Researcher: The target is a profilin-5-like protein from Centruroides: MSWSQYVTRLTNIPVGQGKCIFAAFHNLSDGKCFAQEPSRSPNVSPEEIKCIKRGFNSPGILFTSGVTLKGLRFVYLTSIDNTILARKRNLGCVIIKCPKLHAVLIGIYSCNETVNNVFKQMAEIVESCNYPSI

The starting nanobody, numbered sequentially along its chain, is: QVQLQESGGGLVQAGGSLRLSCAASGTTVSRSDVGWYRQAPGKEREFVATIFVGGRTYYADSVKGRFTISRDNAKNTVYLQMNSLKPEDTAVYYCAVFEARPYFTEYWGQGTQVTVSS

Modeller: Every structure and effect on binding here is computed by a prediction model, not measured in a laboratory.

Researcher: Thr50, in the binder's CDR2, rests against the target's Phe63. What does T50I do?

Modeller: It comes out behind in the prediction. The mutant has no reliable placement on the target, so I can only infer that the larger side chain fits poorly.

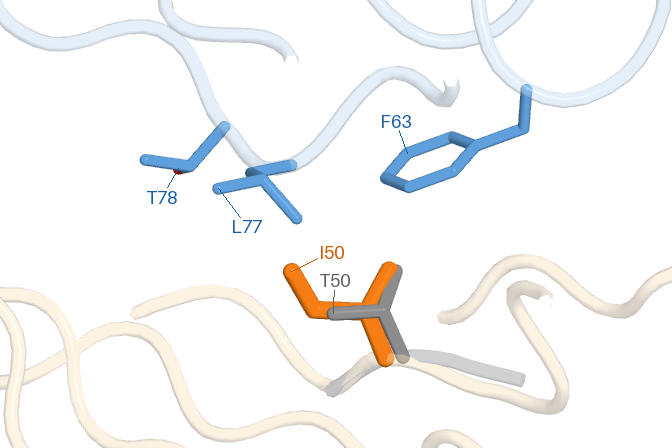
T50I near the target's Phe63, Leu77 and Thr78, with the old side chain gray, the new one orange and target residues blue. Here and below, any dashes link polar atoms that lie close in one sampled model; a bond that most other predictions lack is treated as absent in the text.

Researcher: Phe52, in the same loop, also contacts the target's Phe63. How does F52W fare?

Modeller: It is far more likely to bind, by the model, and becomes the baseline. Trp52 keeps Phe63 and adds the target's Pro59 and Tyr76. The broader ring probably buries more nonpolar surface, outweighing a lost hydrogen bond from the binder's Tyr37 to the Tyr76 backbone.

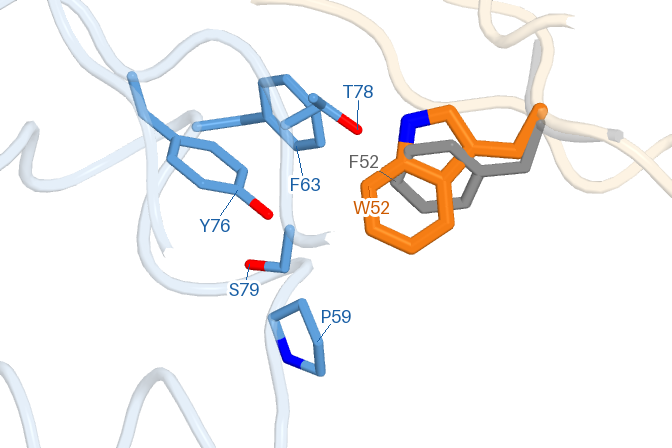
F52W with the target's Pro59, Phe63 and Tyr76.

Researcher: Thr50 still meets the target's Phe63. What about T50I with Trp52 present?

Modeller: It is far inferior by the score, again without a dependable pose. Room here may be limited with either ring at 52.

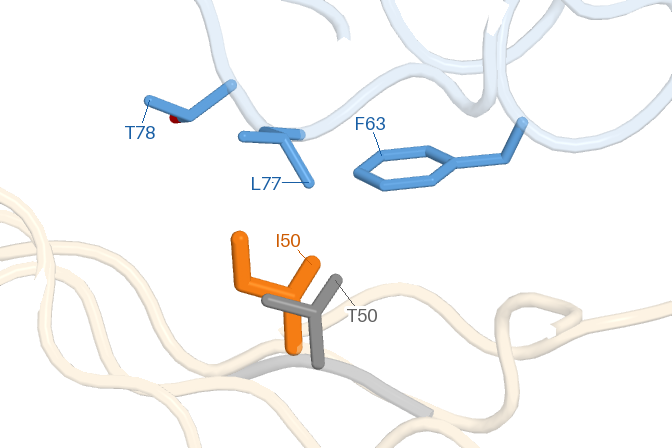
T50I with the target's Phe63, Leu77 and Thr78.

Researcher: In CDR3, Phe98 lies against the target's Leu77 and Thr78. And F98L?

Modeller: That is expected to reduce affinity sharply. Leu98 touches both residues too, so the contacts alone don't explain it. Perhaps a flat ring covers this strand better.

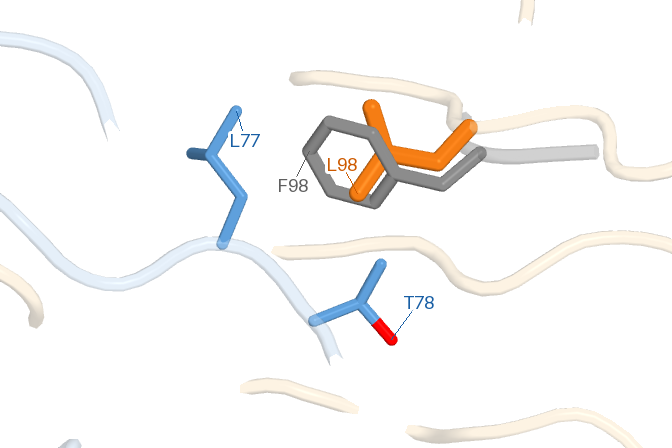
F98L with the target's Leu77 and Thr78.

Researcher: CDR3's Phe104 sits among the target's Ile80, Thr83, Leu85, Val115 and Phe119. What happens with F104Y?

Modeller: The mutant is less likely to bind, by the model. Tyr104 loses Thr83 and Val115, although the binder's Glu44 gains a salt bridge to the target's Arg89. The hydroxyl probably suits this mostly greasy pocket poorly.

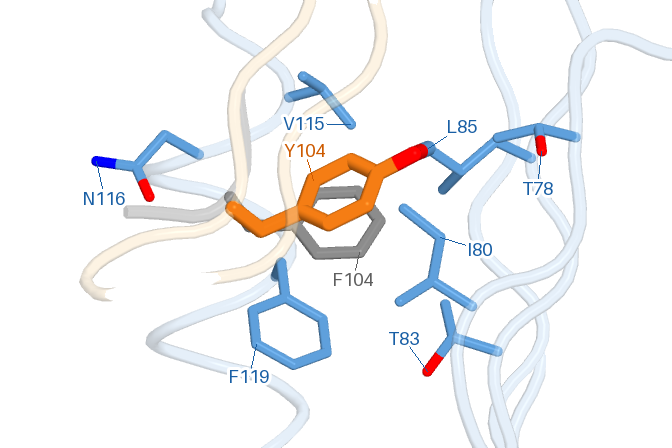
F104Y with the target's Ile80, Thr83, Leu85, Val115 and Phe119.

Researcher: Asp33, in CDR1, hydrogen-bonds to the target's Thr78. How about D33Y?

Modeller: It comes out behind in the prediction. Tyr33 leans on the target's Ile80 but gives up the hydrogen bond, apparently a poor exchange.

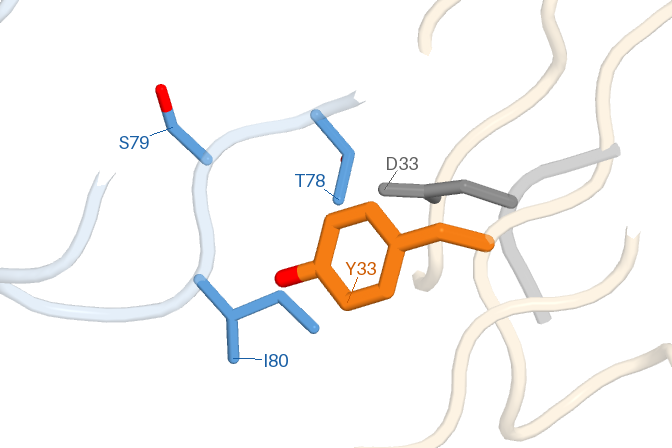
D33Y with the target's Thr78, Ser79 and Ile80.

Researcher: CDR2's Tyr58 covers the target's Gly60 and Phe63. What does Y58L give?

Modeller: A mutant that is much less likely to bind, by the model. Its position on the target is uncertain. Glycine leaves a flat patch on a helix, which a ring may cover better than branched leucine.

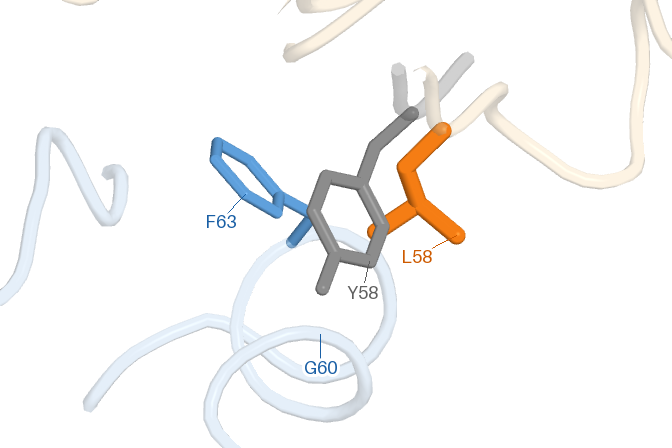
Y58L with the target's Gly60 and Phe63.

Researcher: CDR3's Arg101 forms a salt bridge with the target's Asp81. And R101H?

Modeller: It is about level by the score, so the baseline stays. His101 only grazes Asp81, while the binder's Glu44 pairs with the target's Arg89. Either the original bridge matters little or the new one compensates.

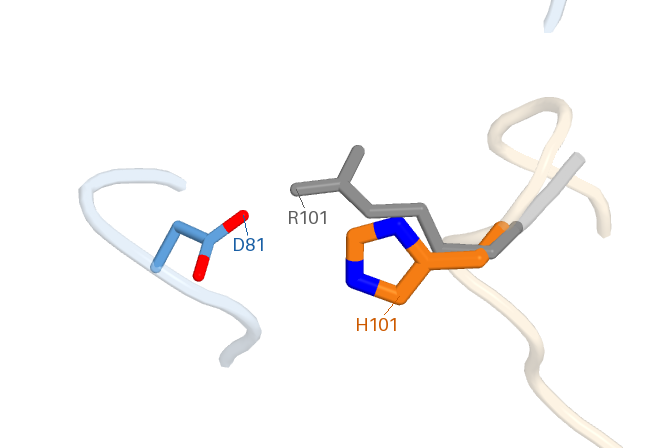
R101H with the target's Asp81.

Researcher: Y58Q/F98M changes the rings on the target's Gly60 and Phe63 and on its Leu77 and Thr78. What follows?

Modeller: The pair falls far behind in the prediction. Both new residues keep those partners, and Gln58 adds a hydrogen bond to the Gly60 backbone. The binder's Tyr37 regains its bond to the target's Tyr76, but Trp52 loses Pro59. Neither mutation can be blamed alone, though losing rings fits the earlier leucine results.

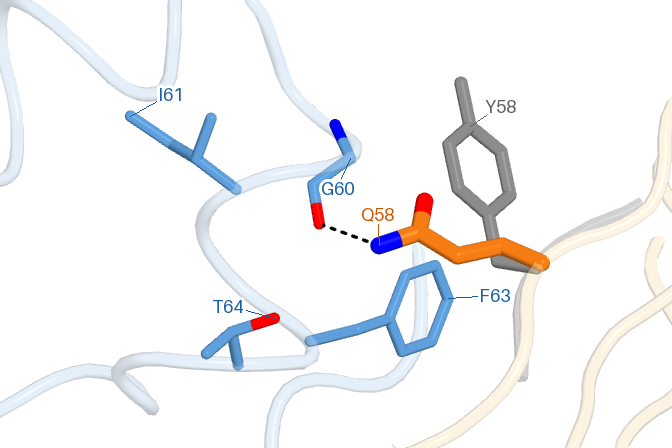
Y58Q with the target's Gly60 and Phe63.

Researcher: What about Y58F, again replacing the tyrosine on the target's Gly60 and Phe63?

Modeller: It is expected to enhance affinity and becomes the baseline. Phe58 keeps both contacts and adds the target's Pro59, while Trp52 gains a hydrogen bond to the target's Thr78. Dropping the hydroxyl may let the ring settle more snugly.

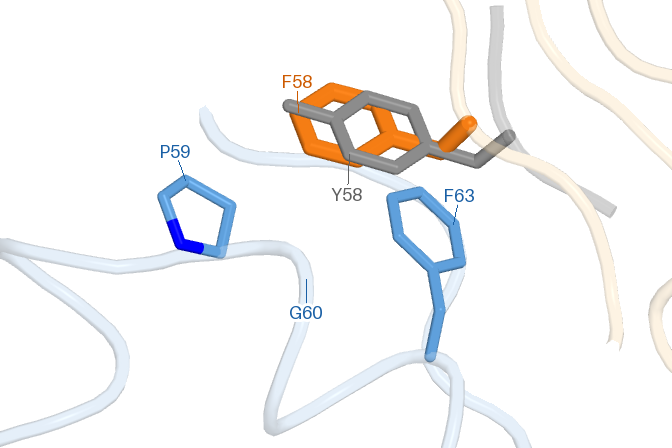
Y58F with the target's Pro59, Gly60 and Phe63.

Researcher: Asp33 bonds to the target's Thr78, and CDR3's Ala100 touches its Ile80. How does D33P/A100L do?

Modeller: It is inferior by the score. Leu100 keeps Ile80, but Pro33 scarcely reaches Thr78, and Trp52 also loses its bond there. Those missing hydrogen bonds are a plausible cause, though the mutations can't be separated.

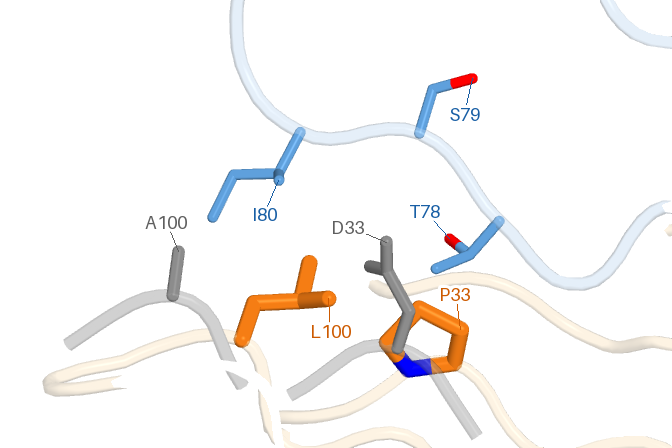
D33P/A100L with the target's Thr78, Ser79 and Ile80.

Researcher: CDR3's Glu99 only brushes the target's Ile80. Does E99T change anything?

Modeller: It comes out ahead in the prediction and is carried forward. Thr99 hardly touches Ile80 either. The binder's Phe104 gains contact with the target's Asn116, and Glu44 loses contact with Arg89. That offers no clear explanation, though an effect on loop shape is possible.

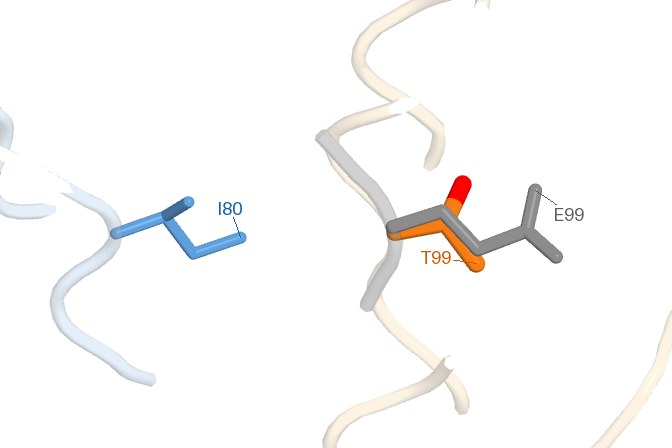
E99T with the target's Ile80.

Researcher: Next is D33N/F104L. Asp33 bonds to the target's Thr78. Phe104 contacts its Ile80, Thr83, Leu85, Asn116 and Phe119, and bonds to Asn116 through the backbone.

Modeller: This mutant is more likely to bind, by the model, and both mutations join the baseline. Asn33 keeps Thr78 and adds a hydrogen bond to the target's Ser79 backbone, plausibly because an amide can donate as well as accept. Leu104 stays in the pocket, keeps the backbone bond and reaches Val115. Several peripheral contacts shift too, and neither mutation can take sole credit.

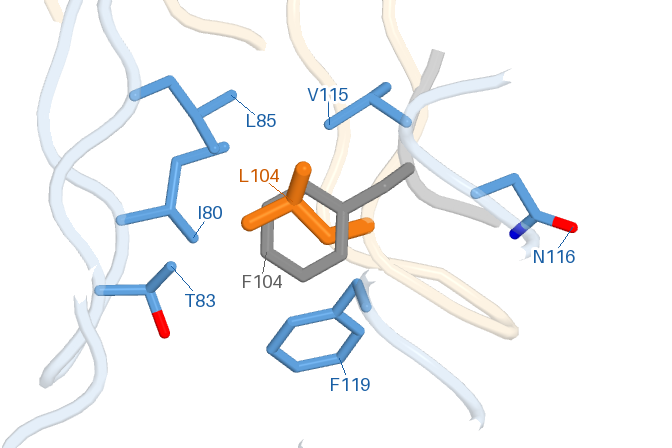
F104L with the target's Ile80, Thr83, Leu85, Val115, Asn116 and Phe119.

Researcher: Asn33 now bonds to the target's Thr78 and Ser79, and CDR3's Tyr103 rests on its Lys120. What of N33I/Y103R?

Modeller: A large reduction in affinity is expected. Ile33 touches Thr78 and Ile80 without either hydrogen bond, and Trp52 loses its bond to Thr78. Arg103 contacts the target's Asn116 instead of Lys120. Lost bonds, or a positive charge near that lysine, could each contribute.

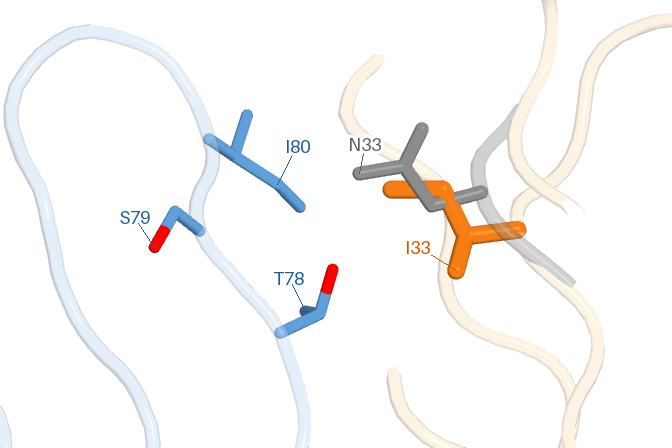
N33I with the target's Thr78, Ser79 and Ile80.

Researcher: Back to Thr50, against the target's Phe63. What does T50A do?

Modeller: The prediction is essentially unchanged, and Thr50 stays. Ala50 makes little contact with Phe63, while Trp52 trades its Thr78 bond for contact with the target's Tyr76. This position seems to tolerate shrinking better than growing.

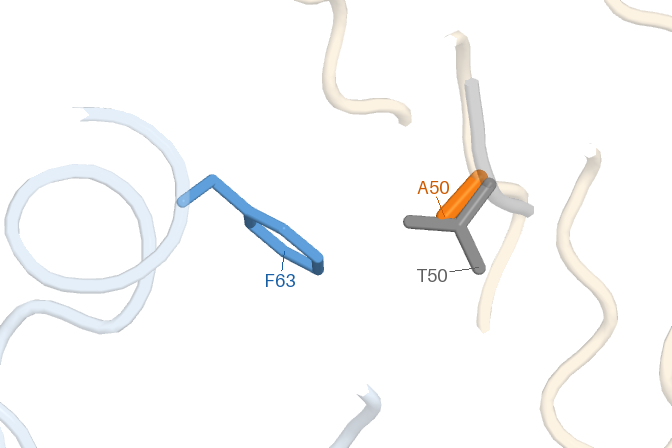
T50A with the target's Phe63.

Researcher: And F98K, at the ring on the target's Leu77 and Thr78?

Modeller: It is far inferior by the score, with no trustworthy pose. Burying a charge against leucine would be costly, and the ring is gone again.

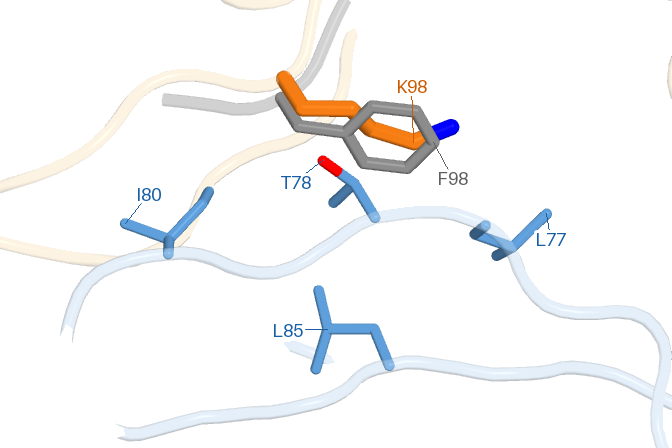
F98K with the target's Leu77, Thr78, Ile80 and Leu85.

Researcher: CDR3's Glu106 forms a salt bridge with the target's Arg87 and touches its Val115. How does E106Y compare?

Modeller: It comes out behind in the prediction. Tyr106 keeps Val115, contacts the target's Leu77 and hydrogen-bonds to its Tyr109. These gains apparently don't repay the lost salt bridge and the contacts shed by the binder's Glu44, Tyr103 and Leu104.

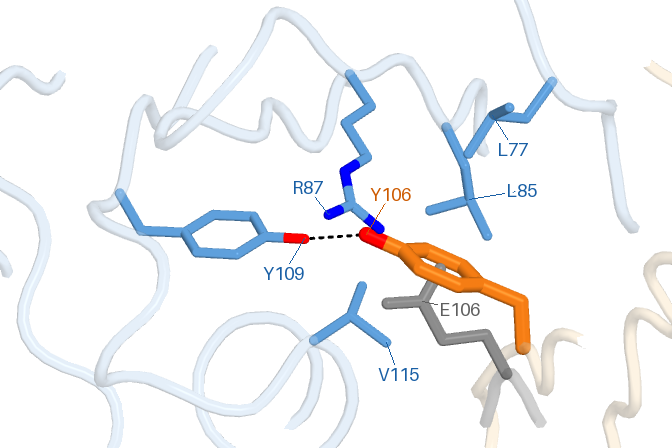
E106Y with the target's Leu77, Arg87, Tyr109 and Val115.

Researcher: Which design is best overall?

Modeller: The one carrying D33N/F52W/Y58F/E99T/F104L. It has a confidently modelled interface and comes out far ahead of the start in the prediction.

Its sequence is: QVQLQESGGGLVQAGGSLRLSCAASGTTVSRSNVGWYRQAPGKEREFVATIWVGGRTFYADSVKGRFTISRDNAKNTVYLQMNSLKPEDTAVYYCAVFTARPYLTEYWGQGTQVTVSS

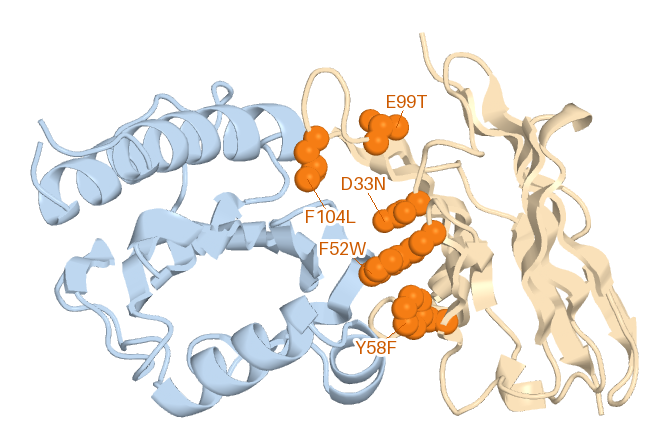
The whole final complex, with the target pale blue, the binder pale orange and side chains that differ from the start as orange spheres.

Researcher: So what does this target want from a binder?

Modeller: The predictions favor aromatic cover for its Pro59, Gly60 and Phe63, from the binder's Trp52 and Phe58, supported by Phe47 and a small residue at 50. Along the target's Leu77 and Thr78 they favor Phe98, with framework residues Tyr37 and Trp108 also on Leu77. Position 33 appears to need a short hydrogen-bonding side chain for the target's Thr78 and Ser79.

The target's pocket around Ile80, Leu85 and Phe119 suits a nonpolar residue at binder position 104, either phenylalanine or leucine. Its Arg87 and Lys88 pair with the binder's Glu106 and Glu44. Threonine is favored over glutamate at 99, for unclear reasons.

The predictions argue against isoleucine at 50, losing the ring at 58 or 98, tyrosine at 104 or 106, and giving up the hydrogen bonds at 33.